Designing a minibinder against phosphoglycerate mutase

This site on phosphoglycerate mutase from Flavobacteriaceae posed a problem of mixed chemistry. Arginines and histidines lay alongside tyrosines, acidic side chains and hydrophobic patches, and a binder had to complement them all without burying unpartnered polar groups.

The target sequence: MKKVIIFILLFTASFYLQAQEDVATTYYFVRHAEKQVDGTRNPHLTEEGKARANKLGTMFKNEKIDVIYTTDYYRTKETASGIAVAMKMPEKLEPGSIFNITVKAYDPRDINLPQFLKETKGKRVVVVGHSNTTPNFVNSILGKKKYEQIDESVYGNVYIVTVIGDKAEATLFNID

The starting binder, 65 residues with two helices joined by a long loop: QSELIELLLRALQEFSNSPSDDDSGSGSGSSEDFDPNESPEARARRRRNSRRFFGIAEALRRAAQ

Computed backbone of the complex, before any changes:
């Protein structure tokens, strides 16, 4: 009797989980925009870089982005803020939510992937990184090495990663 | 339009007018876009600047309500 009841509860819980619609998570991974060549390790964006951040934000305007993740360099933070400003949300559809994009930091050398996937689940996310970290982040979500390091002259790659349940897929295109 | 966009643009201009952080250029001679071997001083400076950046972002989010 107890074993049958436990089995029924586990079986019905399994059906309940299957009947719930799996929520899709969408990531837009980009390298930071064009940086100054000023002899430093933490340069600001060029004017061209600022224009690219605006172009990216305009592209994302209707994608309902919930959060932007960035590393803590000037070039990545300025790309992230330029995207956020250019995305300019429509006037609120929810009470108290006029400019509703969260900007968060991450460290490319210390990514807790299970926690990242959990906290972003069901969200639409922009991730700003570097030529030598962004493809690795995408690959880690895919569970395989699909993408190589970005060529240093390339700033227009957009990696679209969709996660549904335990499956992830990615498409790469360039906006230039 | 609004005062939010103007405030954010002013905040970005002040942030963008900060001197480039030469201390962050003390890496191991790596030419990589992200340098995992940066000096502790450069890392500390970036962390201080990051607090200001995220503080501005939060203030603007609140002001936009």
């Amino acid at each position: 009797m107890k074993k049958v009841i436990i089995f029924i509860l586990l079986f019905t819980a399994s059906f309940y989980l299957q009947a719930q619609e799996d929520v899709a998570t969408t990531y837009y991974f980009v390298r930071h925009a064009e940086k100054q060549v000023d002899g430093t390790r933490n340069p600001h964006l060029t004017e061209e870089g600022k224009a690219r951040a605006n172009k990216l934000g305009t592209m994302f305007k209707n994608e309902k982005i919930d959060v932007i993740y960035t590393t803590d360099y000037y070039r990545t933070k300025e790309t992230a803020s330029g995207i956020a400003v250019a995305m300019k949300m429509p006037e609120k559809l929810e009470p108290g939510s006029i400019f509703n994009i969260t900007v968060k930091a991450y460290d490319p050398r210390d990514i807790n992937l299970p926690q990242f996937l959990k906290e972003t689940k069901g969200k639409r996310v922009v991730v700003v990184g570097h030529s030598n970290t962004t493809p690795n982040f995408v690959n880690s979500i895919l569970g395989k090495k699909k993408y190589e390091q970005i060529d240093e002259s390339v700033y227009g790659n957009v990696y679209i990663v969709t996660v549904i349940g335990d499956k992830a897929e990615a498409t790469l295109f360039n906006i230039d | 339009q609004s005062e939010l966009i103007e405030l954010l643009l002013r905040a970005l201009q002040e942030f963008s007018n900060s001197p480039s952080d030469d201390d962050s250029g003390s890496g191991s001679g790596s030419s990589e876009d992200f340098d995992p071997n940066e000096s502790p001083e450069a890392r500390a400076r970036r962390r201080r600047n990051s607090r200001r950046f995220f503080g501005i972002a939060e203030a603007l989010r609140r002001a936009a309500q």

All structures and binding outcomes below came from computation rather than experiment. Each variant was made from and compared with the parent sequence, the best design up to that point. Mutated residues always belong to the binder.

1. The first variant combined S16V in helix 1 with P36E in the loop. Ser16 had grazed target His44, Lys50 and Glu78, and the Pro36 backbone had hydrogen-bonded to target Arg109. Scoring the pair suggested poorer binding, and it was dropped. The variant could not be placed reliably on the target. Losing proline may have loosened the loop, but the two effects could not be separated.

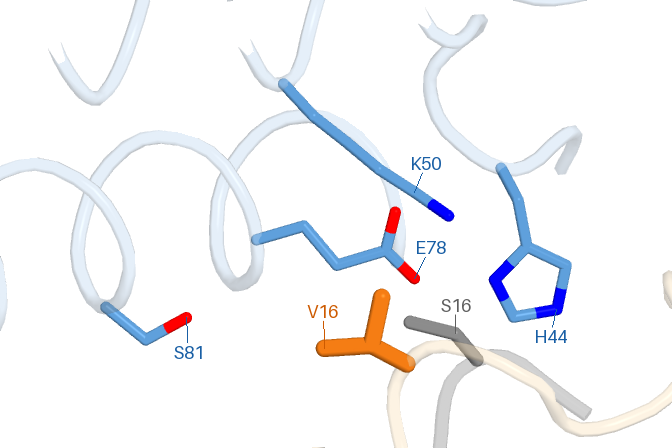
S16V beside target His44, Lys50, Glu78 and Ser81, with the old side chain gray, the new one orange and target residues blue. In every panel, a dashed line is a polar contact in that particular model; the text goes by what most predictions agree on, which may be fewer bonds.

2. P19I and F34N both altered the loop. Pro19 had lain lightly against target His44 and Tyr74, while Phe34 had packed among target Tyr73, Pro108, Arg109, His130 and Thr133. Under these mutations, predicted binding was far worse, and the parent sequence stayed. No dependable complex emerged. A small polar amide probably could not fill the space of the phenyl ring, though the lost proline may also have mattered.

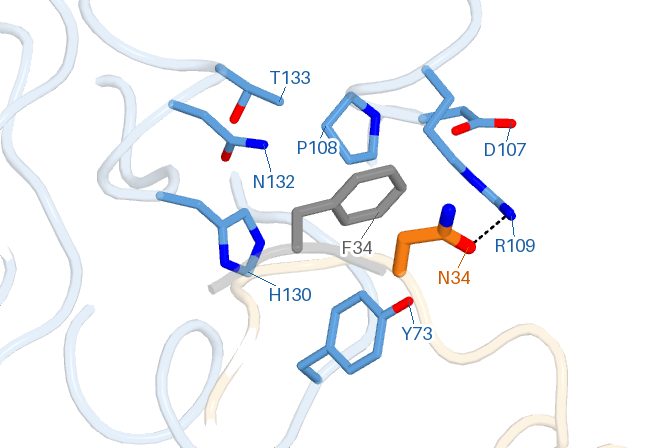
F34N among target Tyr73, Pro108, Arg109, His130 and Thr133.

3. F15Y added a hydroxyl to a helix 1 ring that had rested on target Tyr74, Lys77 and Glu78. As far as predicted binding went, it was beneficial, and the variant became the parent sequence. Tyr15 still packed on target Tyr74 and Lys77 and now hydrogen-bonded to the lysine. Tyrosine seemed to suit this partly polar surface by offering both a ring and a polar tip.

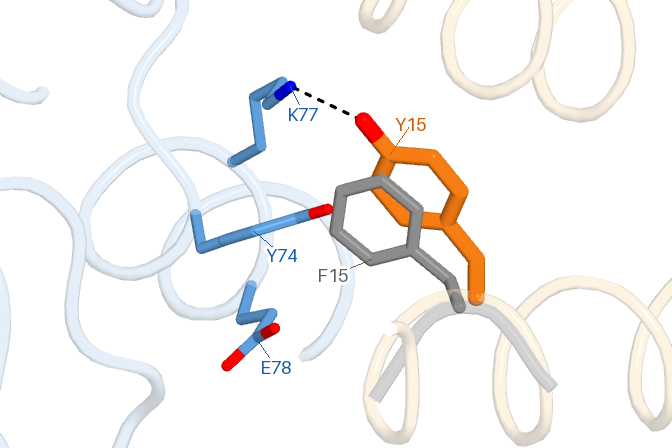
F15Y with target Tyr74, Lys77 and Glu78.

4. S16R came with R46H, A57I and A64S in helix 2. On the target, Ser16 had contacted His44 and Glu78, Arg46 had packed on Asp72 and Tyr73, Ala57 on Val103, and Ala64 on Phe99. The computed effect on binding was favorable, and all four were carried forward. Arg16 added packing on target Lys50 despite their like charges, His46 also reached target Asn42, and Ile57 stayed on target Val103. Ser64 touched target Ile98 and hydrogen-bonded to the backbone of target Phe99. These small additions may have summed, but none could be credited alone.

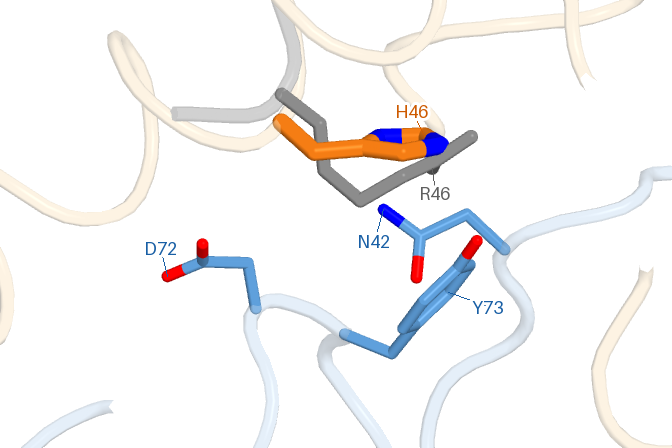
R46H with target Asn42, Asp72 and Tyr73.

5. Q13E in helix 1 and D23P in the loop replaced two residues that had no lasting contact with the target. Scoring them suggested better binding, and both joined the parent sequence. Glu13 formed a salt bridge with target Lys50. Pro23 only brushed target Gly39 and Thr40, but nearby binder Gly25 and Ser26 gained backbone hydrogen bonds to that glycine. The charge pair, a better ordered loop, or both could have been responsible.

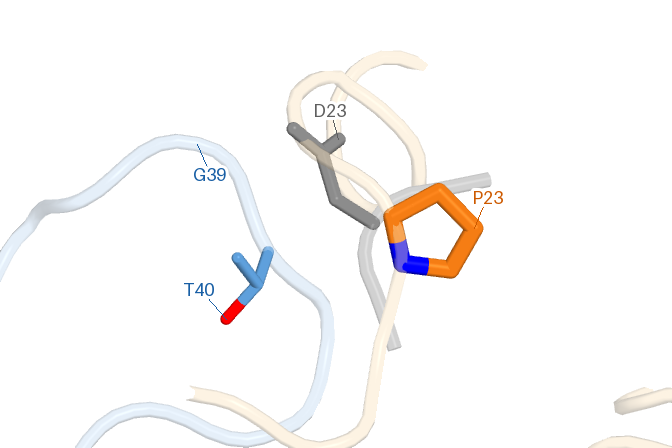
D23P near target Gly39 and Thr40.

6. L9A shortened a helix 1 side chain that had packed on target Val85 and Met89, and S18T changed a loop residue whose backbone had bonded to target His44. Under this pair, modelled binding was worse, and neither was kept. Thr18 retained its bond and added packing on target Tyr74, but binder Pro19 lost its backbone bond to that tyrosine. Ala9 scarcely reached target Met89. Reduced hydrophobic cover or a shifted loop were both plausible causes.

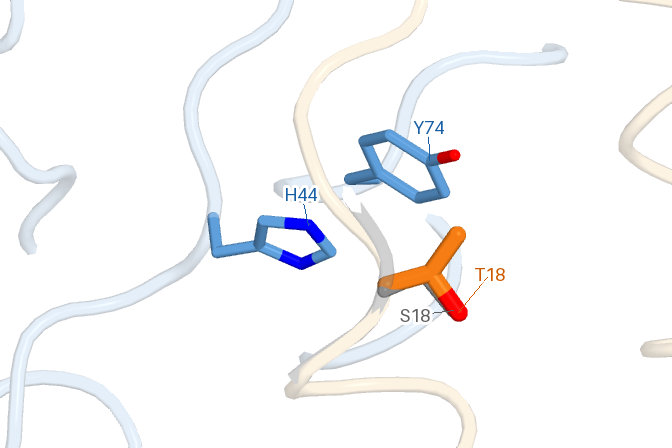
S18T with target His44 and Tyr74.

7. F34W enlarged the ring held among target Tyr73, Pro108, Arg109, His130 and Thr133. As far as predicted binding went, it was roughly neutral, so Phe34 remained. Trp34 touched the same residues and kept the backbone bond to target Asn132, while binder Asp33 lost a hydrogen bond to target His130. The pocket apparently accepted a larger aromatic without rewarding it.

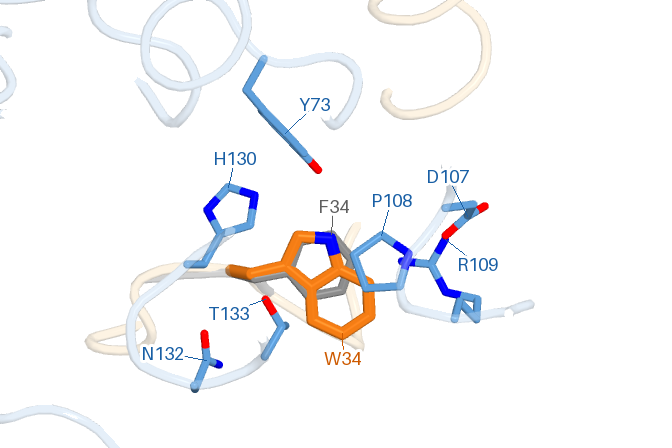
F34W among target Tyr73, Pro108, Arg109, His130, Asn132 and Thr133.

8. R16V was paired with S64L. Arg16 had contacted target His44, Lys50 and Glu78, and Ser64 had met target Ile98 and Phe99. The computed effect on binding was about neutral, and the parent sequence stood. Val16 gave up target Lys50, while Leu64 spread onto target Met89, Leu93 and Ser97. Binder Ile5 and Leu9 lost their hold on that methionine, so packing may simply have been traded between the helices.

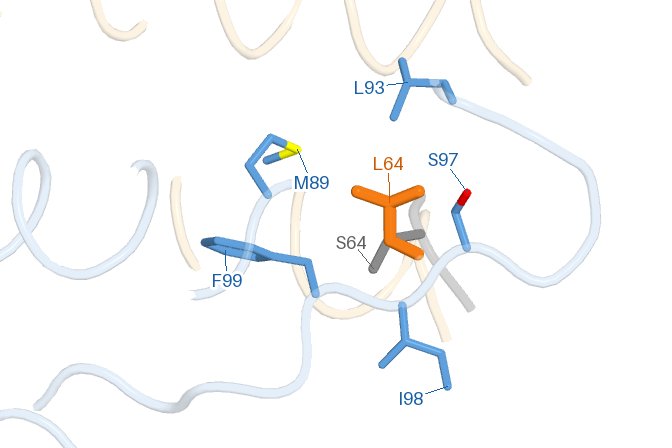
S64L with target Met89, Leu93, Ser97, Ile98 and Phe99.

9. P36F, R43F, F53A and R61K came together. Pro36 and Arg43 had both touched target Arg109, Phe53 had packed on target Lys77 and Ser81, and Arg61 on target Phe99 and Ile101. Scoring the set suggested far poorer binding, and it was discarded. Both new phenylalanines packed on target Arg109, and Lys61 kept the old partners. Ala53 made no stable contact, and binder Tyr15 lost its bond to target Lys77. Uncovering that lysine was a likely cost, although the other changes could have contributed.

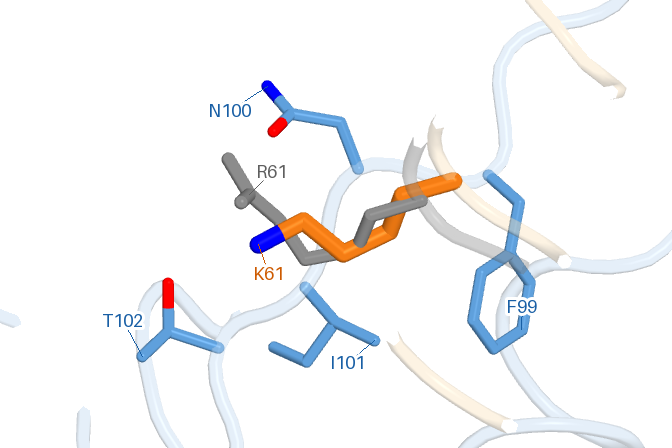
R61K beside target Phe99, Asn100, Ile101 and Thr102.

10. R16S, H46R and S64A restored starting residues, and N49R accompanied them. On the target, Arg16 had packed on Lys50 and Glu78, His46 had hydrogen-bonded to Asn42, Asn49 to Tyr74, and Ser64 to the Phe99 backbone. Under these mutations, predicted binding was worse, and none was retained. Arg46 formed a salt bridge with target Asp72, but all three hydrogen bonds disappeared, as did the packing on target Lys50 and the bonds from binder Gly25 and Ser26 to target Gly39. New charge pairing apparently did not repay those losses.

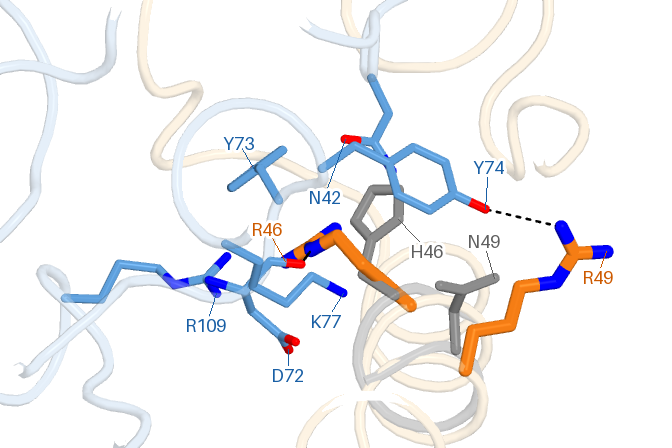
H46R and N49R with target Asn42, Asp72, Tyr73, Tyr74, Lys77 and Arg109.

11. This variant carried I5L, D21N, F34Q and F53Y. Ile5 had packed on target Met89 and Leu93, Asp21 had hydrogen-bonded to target Asn42, Phe34 had filled its pocket, and Phe53 had covered target Lys77 and Ser81. As far as predicted binding went, the set was strongly detrimental and was set aside. Tyr53 kept its packing and added bonds to the target backbone, whereas Leu5 and Asn21 made only glancing contacts. Gln34 merely skimmed target Arg41 and Tyr73, making the vacated pocket the likeliest cause.

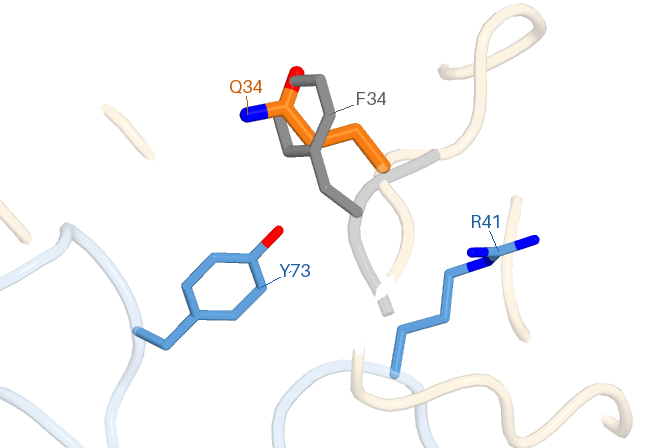
F34Q with target Arg41 and Tyr73, the old binder laid onto the new pose.

12. S2E changed a residue with no persistent target contact, and G27A one whose backbone had bonded to target Gly39. The modelled effect on binding was essentially neutral, and the parent sequence was retained. Glu2 grazed target Leu93, while Ala27 kept the bond and packed on target Thr40. Binder Ile5 and Leu9 slipped off target Met89, perhaps offsetting that small addition.

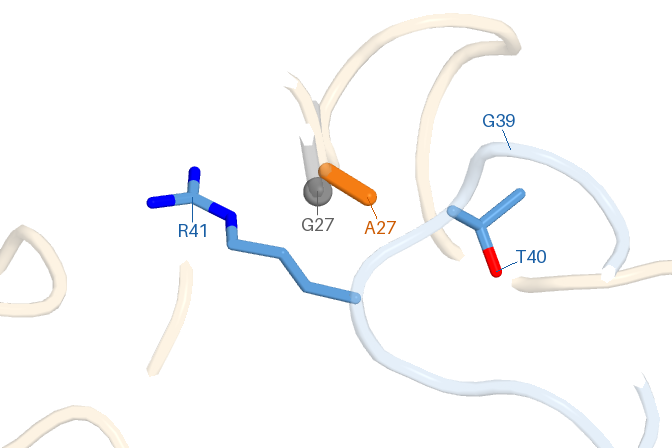
G27A beside target Gly39, Thr40 and Arg41.

13. D21N, F34M, E38A and F53M were combined. Asp21 had bonded to target Asn42, and Glu38 had contacted target Arg41 and Tyr73. Phe34 had occupied the pocket by target Pro108, and Phe53 had lain on target Lys77 and Ser81. Scoring the variant suggested far poorer binding, and it was not adopted. Its position on the target was uncertain. Flexible methionines may have been poor substitutes for flat rings, though two carboxylates were removed as well.

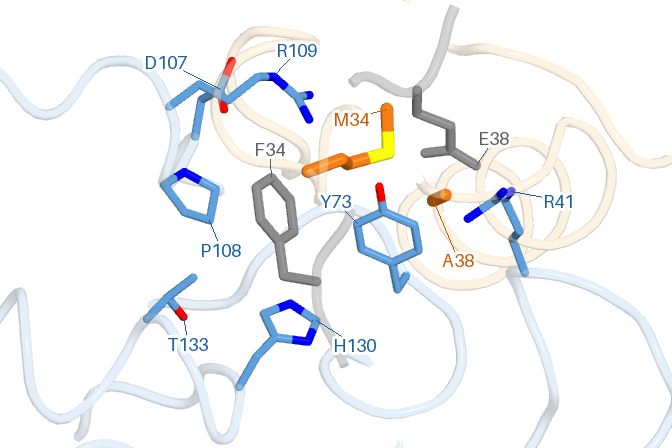
F34M and E38A with target Arg41, Tyr73, Pro108, Arg109 and His130, the variant laid onto the earlier design's pose.

14. R16V appeared with E32D, S50L and L60M. On the target, Arg16 had contacted His44, Lys50 and Glu78, Glu32 had hydrogen-bonded to Asn132, Ser50 to Asp72 and Lys77, and Leu60 had packed on Phe99. Under this set, predicted binding was far worse, and the parent sequence stayed. No trustworthy arrangement was found. Val16 had been tolerated in variant 8, so suspicion fell on the others, particularly a bulky leucine replacing a serine between two charges.

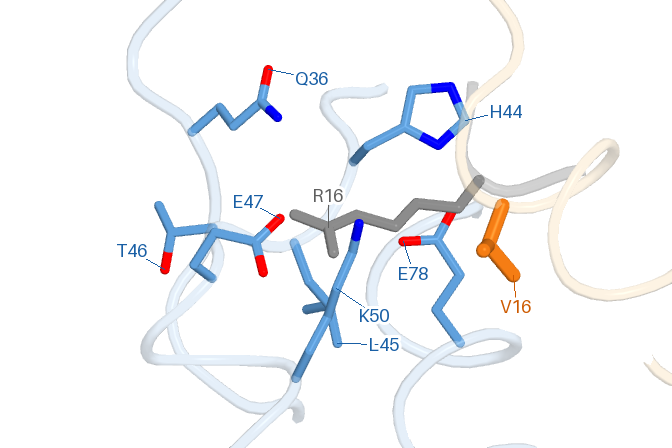
R16V with target His44, Glu47, Lys50 and Glu78.

15. E6D, E13L, E38D and R43K all changed charged residues. Glu6 had lacked a regular partner, Glu13 had paired with target Lys50, Glu38 had contacted target Arg41 and Tyr73, and Arg43 had lain against target Arg109. As far as predicted binding went, the set was strongly detrimental and was not kept. Asp6 grazed target Leu93, and Asp38 and Lys43 formed salt bridges with target Arg41 and Asp107, respectively. Leu13 lost contact, and helix 1 lost packing on target Met89. Helix 1 may have loosened, but the contacts did not fully explain so large a drop.

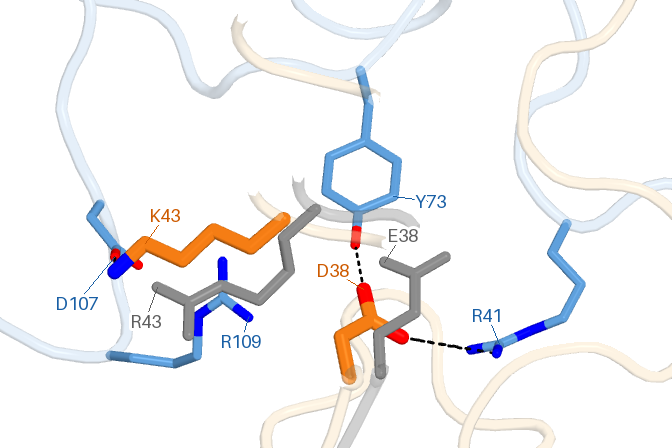
E38D and R43K with target Arg41, Tyr73, Asp107 and Arg109.

The best design overall was variant 5, carrying Q13E, F15Y, S16R, D23P, R46H, A57I and A64S. Its modelled interface was confident, and it was predicted to bind far better than the start.

Its sequence: QSELIELLLRALEEYRNSPSDDPSGSGSGSSEDFDPNESPEARARHRRNSRRFFGIIEALRRASQ

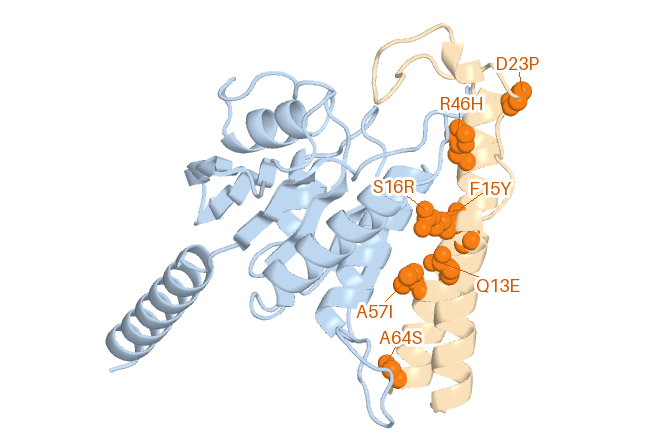
The final complex, with the target pale blue, the binder pale orange and side chains that differ from the start as orange spheres.

For this target, the predictions favored an aromatic ring at binder position 34, in the pocket by target Tyr73 and Pro108. Beside it, binder Asp33 paired with target Arg31 and Arg75, although it was never varied. Helix 1 was best served by Tyr15 bonding to target Lys77, the only improvement isolated, with weaker evidence for an acid at 13 facing target Lys50 and a sizeable hydrophobe at 9. The favored loop carried Pro23 and laid its backbone against target Gly39.

In helix 2, the favored design used His46, Asn49 and Ser50 to hydrogen-bond around target Asn42, Asp72, Tyr74 and Lys77. Its Phe53, Phe54, Ile57 and Leu60 covered the surface from target Lys77 to Val103 and Phe99. The predictions argued against non-aromatic residues at 34 or 53, leucine at 13 or 50, and replacing Pro36, though each was tried only alongside other mutations. New salt bridges did not rescue variants that gave up established packing and hydrogen bonds.